# Shaping a minibinder against the ribonuclease P protein

A phenylalanine sits on a helix of the ribonuclease P protein component from Ferriphaselus, an oily ring in a site rich in arginine and lysine. This protein is our target, and we follow an 83-residue minibinder as it is mutated against it. Every structure and outcome here is computed, and none is measured.

Target sequence: MLSFVHVVPRAAHVLPSKESLDFPGERRLRQRVEFNAVMVGKGLPNKCFVIYQRANEVGVSRLGIVASKRVMPTAVARNLAKRTVREAFRQLFPVECALDVVVRVRRPVRREAVAECRESLTQLFQAVQA

Starting binder: DDEEELEEIFEEIFEEFMELAEEGDDDDVLDELFEDFFDIADLISDKAEKSGDKISERAQELYREFFEFMEESGFFDRFFDID

That phenylalanine is target F35, which shares its helix with R32, N36, M39 and V40. Nearby target strands supply Y52, I65, V66, A67 and R104, and a loop adds S68, K69 and R70. The acidic binder meets this surface with helices 2, 3 and 4 and its tail. Each step mutates the incumbent, the best binder design so far, and is judged against it.

## The middle of helix 2 and the strand edge

Step 1 makes F38->L in helix 2, where the phenylalanine rests against target M39 and R104. The result is a better predicted binder and becomes the incumbent. Leucine keeps both contacts, while binder E35 gains a backbone hydrogen bond to target R104 and binder E68 a salt bridge to target R32. A smaller hydrophobic side chain may let the surfaces settle closer together.

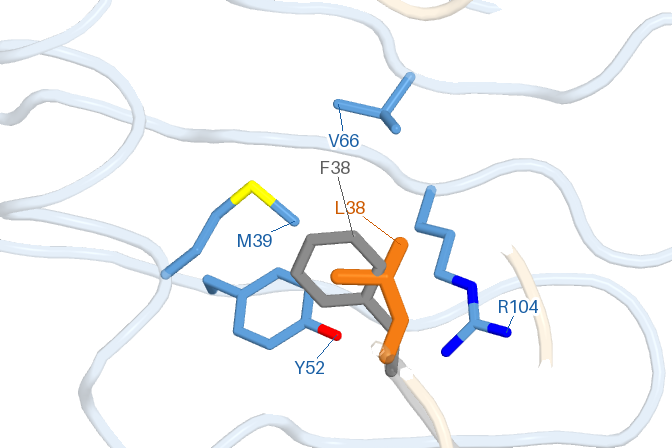
F38->L beside target M39, Y52, V66 and R104, with the old side chain gray, the new one orange and target residues blue. The close-ups each come from a single predicted structure, whose polar contacts are dashed; some don't hold up in repeat predictions, and the text doesn't count them.

Step 2 tries F79->D in helix 4. The phenylalanine lies against target S68, and its backbone hydrogen-bonds to that of target A67. This variant is a far poorer predicted binder, with no reliable placement on the target. Aspartate could in principle make the same backbone bond, so the side chain is the likely cause: a small, charged group replaces a ring that may shield the bond from water.

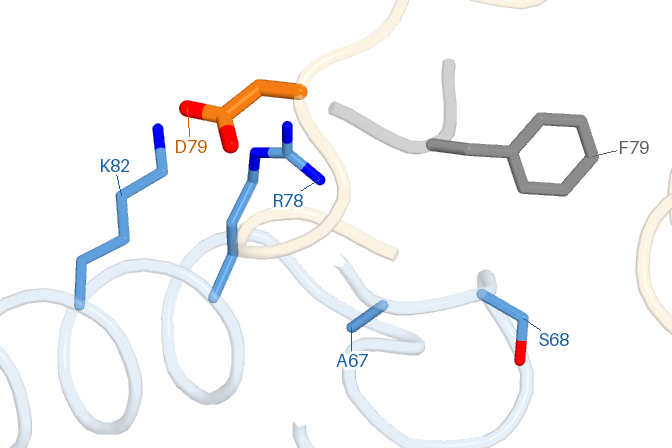
F79->D, overlaid on the earlier pose, near target A67, S68, R78 and K82.

## The target helix and the basic loop

Step 3 pairs F67->M in helix 3 with D83->N at the tail's end. Binder F67 spans target R32, F35, N36 and M39, while the backbone of binder D83 bonds to target R28. The pair gives a poorer predicted binder. Asparagine keeps the tail's bond, but methionine reaches only target N36. Binder Y63 also loses its hold on target M39, and binder E35 its bond to target R104. The missing ring is the likelier cause, though the mutations are not separated.

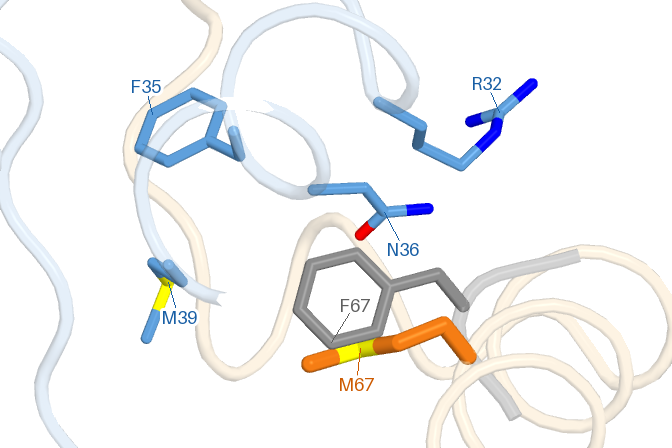
F67->M facing target R32, F35, N36 and M39.

Step 4 combines E35->D in helix 2 with D77->G in helix 4. Binder E35 hydrogen-bonds to target S68 and R104 and forms a salt bridge with target R70, while binder D77 only grazes target R78. This is a better predicted binder, and both mutations carry forward. The new aspartate keeps those polar links and adds a salt bridge to target R104, and binder D31 now leans on target R70. The shorter acid may fit better between the two arginines, though the glycine could contribute despite having no lasting contact.

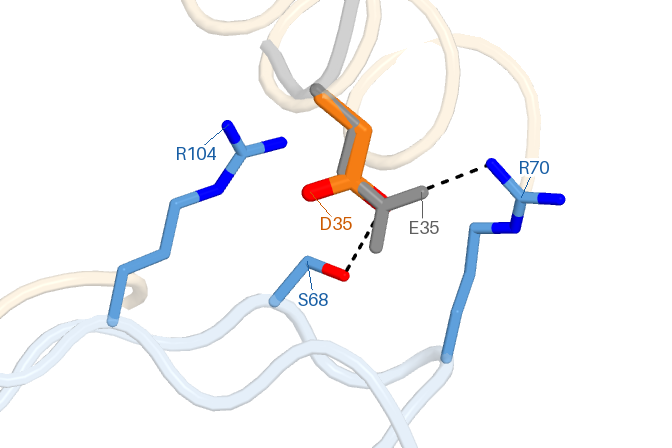
E35->D among target S68, R70 and R104.

Step 5 brings E32->T, E68->A and F79->M. Binder E32 brushes target R70, binder E68 pairs with target R32, and binder F79 sits at target A67 and S68. Together they make a much poorer predicted binder, for which no dependable complex emerges. Step 2 casts suspicion on the loss of F79, but removing two acids that face arginines may also matter.

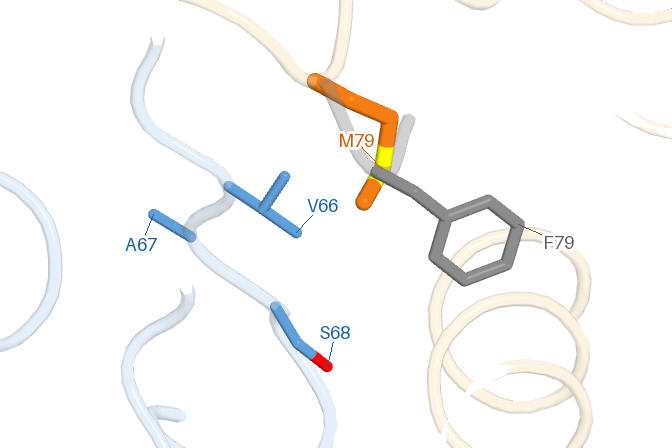
F79->M next to target V66, A67 and S68.

Step 6 alters helix 2 with D31->W, L38->T and D42->Y. Binder D31 nestles against target S68, K69 and R70, bonding to the K69 backbone. Binder L38 touches target M39 and R104, and binder D42 links target Y52 and R104. The variant is a far poorer predicted binder, and its position is uncertain. Two bulky rings replace short acids as a hydrophobic contact turns polar, so crowding and lost pairing are both plausible.

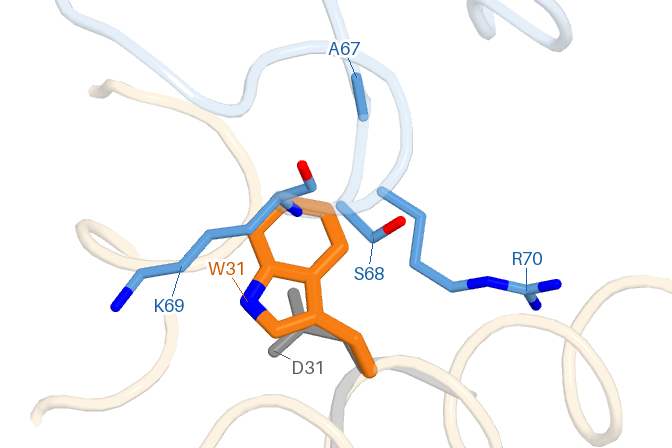
D31->W, overlaid on the earlier pose, with target A67, S68, K69 and R70.

## The hydrophobic patch and its rim

Step 7 introduces F34->L and F67->L. The first ring touches target V66, and the second lies along the target helix from R32 to M39. A poorer predicted binder results. Binder L34 has no stable contact, and L67 keeps target R32 and N36 but misses F35 and M39. Binder Y63 loses its hydrogen bond, although the backbone of binder R78 gains one to target R78. Leucine seems to lack the reach these positions need.

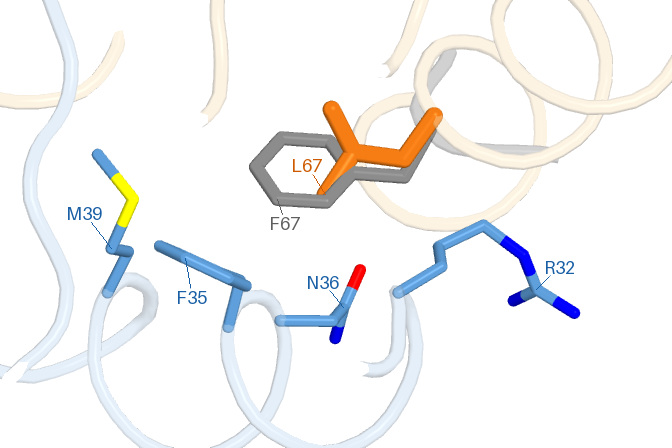
F67->L alongside target R32, F35, N36 and M39.

Step 8 makes F80->A in the tail, where the ring contacts target F35, M39 and V66. It is a far poorer predicted binder. Alanine retains only target F35. Binder D35 also loses both links to target R104 and binder L38 leaves target M39, despite a new salt bridge from binder D39 to target R106. This single mutation suggests that the ring fills the space between the target's helix and strand, helping to seat binder helix 2 as well.

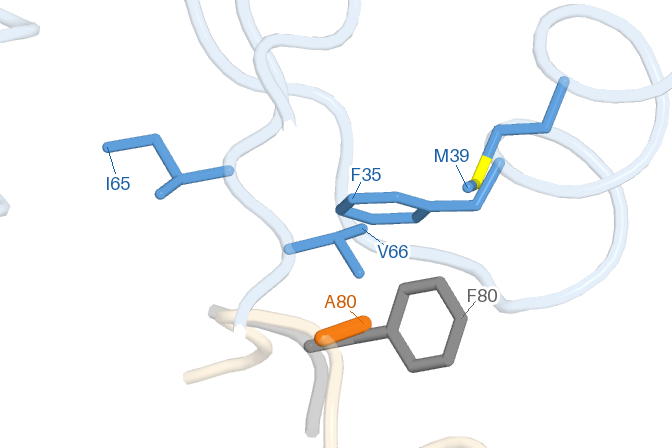
F80->A amid target F35, M39, I65 and V66.

Step 9 tests E32->S, at a glutamate that only skims target R70. The variant is about as good a predicted binder as the incumbent, which stays. Serine forms a hydrogen bond to that arginine. An exposed bond competes with water, so it may do no more than offset the lost charge.

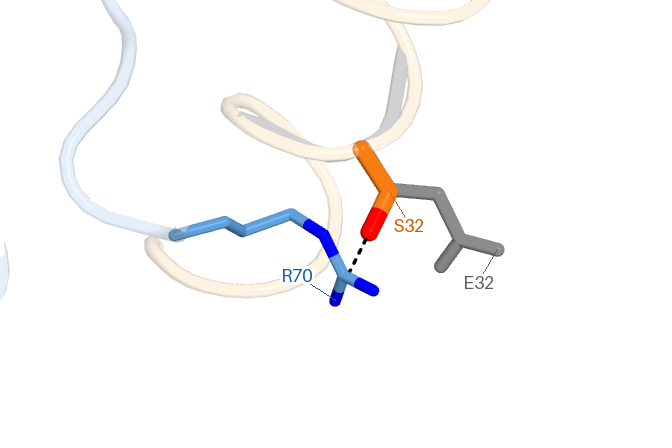
E32->S beside target R70.

Step 10 joins D26->E, at a loop residue with no regular target contact, to F67->I, at the ring covering target R32, F35, N36 and M39. This yields a much poorer predicted binder. The glutamate remains unengaged, and isoleucine touches only target N36. Binder D31 slips off target R70, and binder D35 loses its links to target R104. Like methionine and leucine, isoleucine misses target F35 and M39, which argues for a broad, flat ring here.

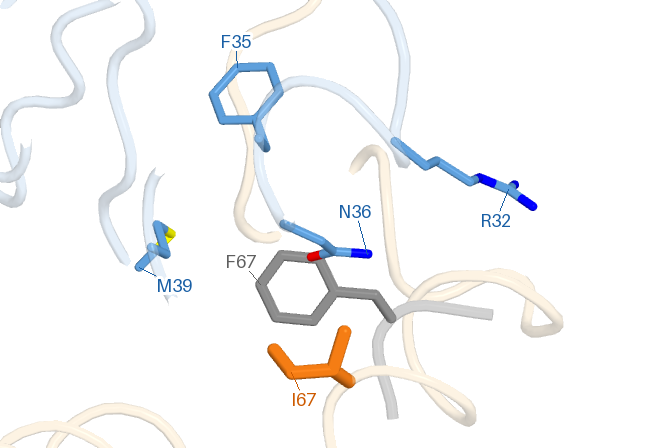
F67->I opposite target R32, F35, N36 and M39.

## The far end of helix 2

Step 11 applies D42->A, S45->Q and E49->F. Binder D42 bonds to target Y52 and R104, binder S45 lightly touches target V40, G41 and K42, and binder E49 forms a salt bridge with target K42. The combination is a better predicted binder and takes over as incumbent. Alanine makes no lasting contact, glutamine hydrogen-bonds to the backbone of target M39, V40 and G41, and phenylalanine lies against target K42. A helix end leaves backbone groups unpaired, and glutamine's longer reach to them may outweigh two lost salt bridges. Still, the gain belongs to the three mutations together.

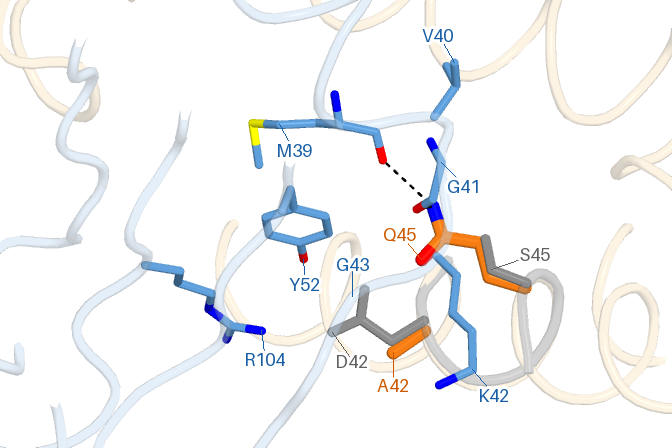
S45->Q and D42->A with target M39 through G43, Y52 and R104.

## The tail and the helices before it

Step 12 couples F79->D with I82->E. Binder F79 still lies at target A67 and S68, and binder I82 rests on target R30. The outcome is a far poorer predicted binder that cannot be placed with confidence. F79->D did as much alone in step 2, so this tells us little about position 82.

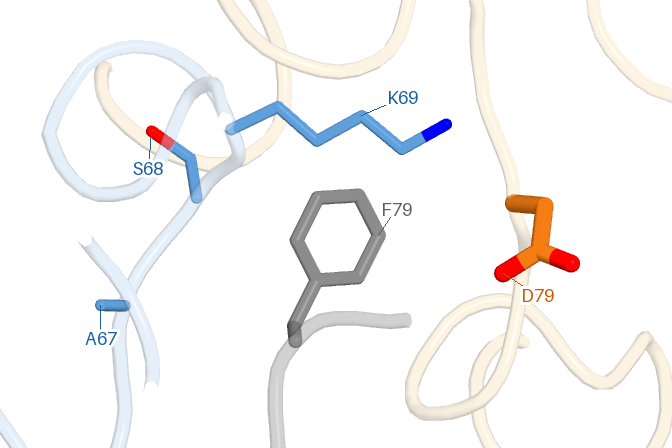
F79->D, superimposed on the earlier pose, by target A67, S68 and K69.

Step 13 makes Y63->L, R78->L and I82->E. Binder Y63 covers target M39 and V40 and bonds to the M39 backbone. Binder R78 sits near the similarly charged target K69, and binder I82 touches target R30. This design is a much poorer predicted binder. Binder L63 keeps only target V40, while L78 and E82 merely brush target A67 and R30, respectively. New contacts from binder D39 to target R106 and binder F76 to target Q31 do not compensate. The lost packing and tyrosine hydrogen bond probably outweigh any relief of repulsion.

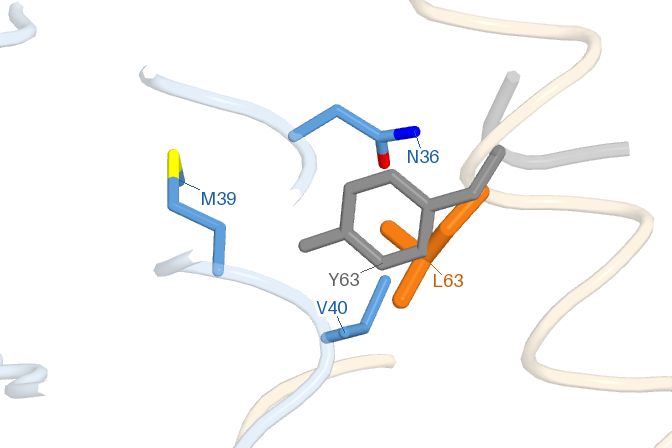
Y63->L near target N36, M39 and V40.

Step 14 groups D46->E, S51->R and I82->E. Binder D46 grazes target K42, binder S51 has no consistent partner, and binder I82 lies on target R30. The set makes a poorer predicted binder. Neither new helix residue engages the target, and E82 hardly reaches target R30, though binder F76 again picks up target Q31. Isoleucine's packing may be worth more than an opposite charge that forms no salt bridge, but I82->E is not isolated here.

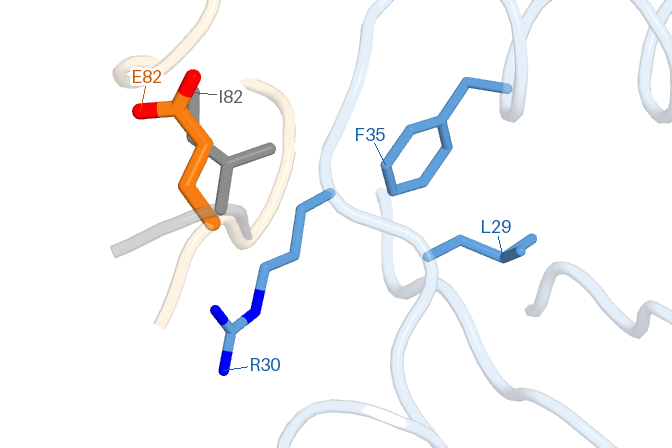
I82->E with target L29, R30 and F35.

Step 15 tries E32->I and F76->Q. In this incumbent, binder E32 rests against target R70, and binder F76 against target R32 and F35. What emerges is a far poorer predicted binder without a trustworthy bound arrangement. Since position 32 accepted serine, replacing the ring with a polar amide is the stronger suspect, although isoleucine need not behave like serine.

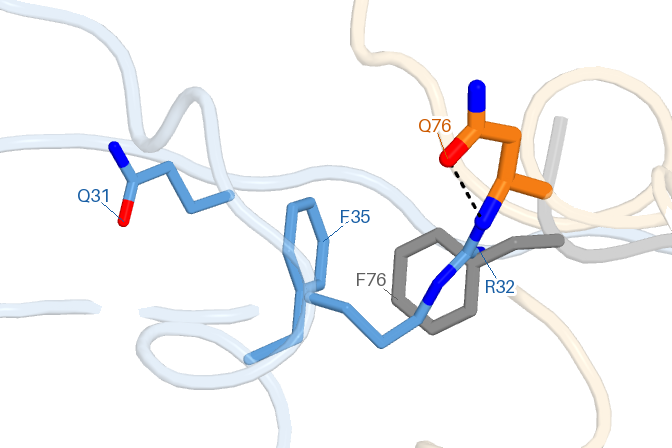
F76->Q beside target Q31, R32 and F35.

Step 16 applies F79->D alone, at the residue that pairs with the backbone of target A67 and touches S68. Once more it is a far poorer predicted binder with no settled placement. The changes adopted since step 2 apparently cannot make up for losing this ring.

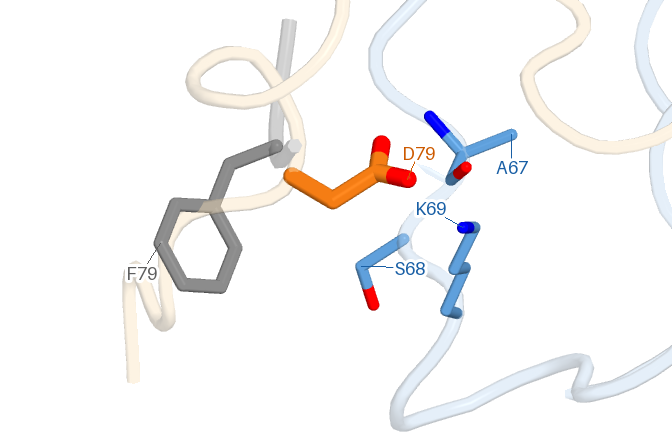
F79->D close to target A67, S68 and K69.

## The outer surface and the two flanks

Step 17 makes K50->Y, at a helix 2 lysine with no persistent target contact. The variant is neither a clearly better nor a clearly poorer predicted binder, and it is not kept. Tyrosine finds no partner either, which is probably why so little changes.

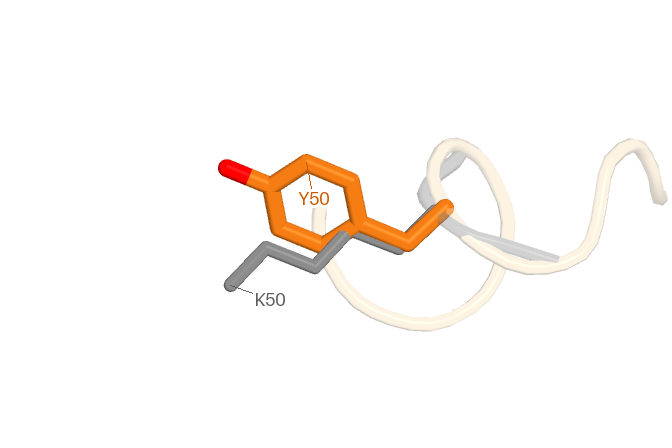
K50->Y, with no target residue near enough to draw.

Step 18 combines D31->M and F76->Y. Binder D31 holds the target loop from S68 to R70, and binder F76 meets target R32 and F35. The two give a much poorer predicted binder, and the modelled complex is unreliable. Methionine cannot reproduce aspartate's bond to the target K69 backbone, and tyrosine may push a hydroxyl into a nonpolar contact. Either could be responsible.

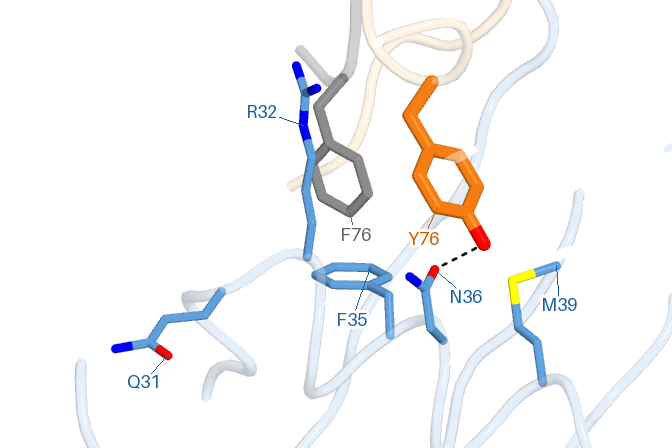
F76->Y among target Q31, R32, F35, N36 and M39.

Step 19 brings together D31->M, I55->L and E71->K. Binder D31 bonds to target K69, binder I55 skims target V40, and binder E71 forms a salt bridge with target R32. This is a far poorer predicted binder, with no convincing position on the target. Sharing D31->M with step 18 points toward that mutation, but a lysine facing an arginine could also be costly.

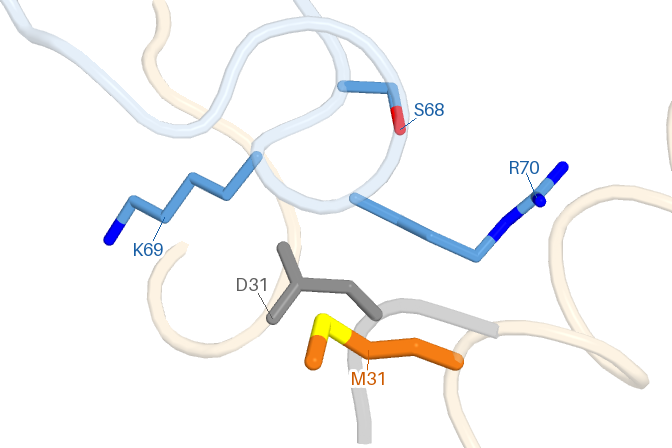
D31->M at target S68, K69 and R70.

## The whole interface

The best design is the incumbent from step 11, a far better predicted binder than the start. It carries E35->D, F38->L, D42->A, S45->Q, E49->F and D77->G, and its interface is modelled with confidence.

Final binder: DDEEELEEIFEEIFEEFMELAEEGDDDDVLDELFDDFLDIAALIQDKAFKSGDKISERAQELYREFFEFMEESGFFGRFFDID

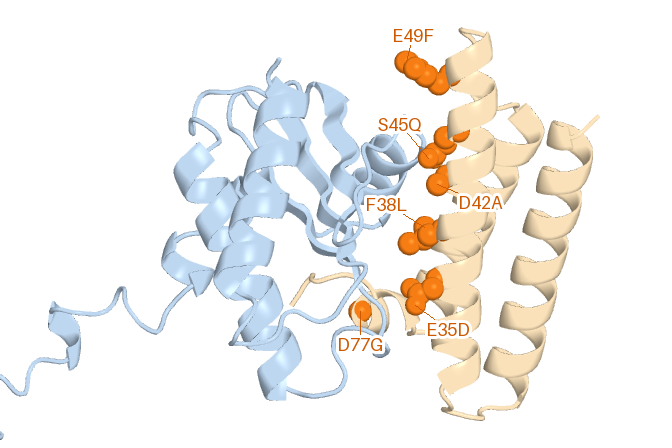
The final complex, with the target pale blue, the binder pale orange and side chains that differ from the start as orange spheres.

The predictions favor an aromatic core over target F35, M39 and V66 and along the adjoining strand edge. Single mutations make the clearest case for binder F79 and F80, and three different replacements, each with a companion mutation, support F67. Binder F34, Y63 and F76 also appear to carry the interface, on less direct evidence. At binder position 38, the smaller leucine is preferred to phenylalanine.

Around that core, the predictions favor short acids at binder positions 31 and 35 for the target's basic loop and R104. The best design also keeps binder D39 against target R104, E68 and E71 against target R32, and D81 against target K82 and R86. Binder Q45, which reaches the backbone at the end of the target helix, is favored together with A42 and F49, and isoleucine seems to suit position 82 better than glutamate. The changes to avoid are shrinking the core rings, making them polar or charged, and putting bulky hydrophobic residues at binder position 31.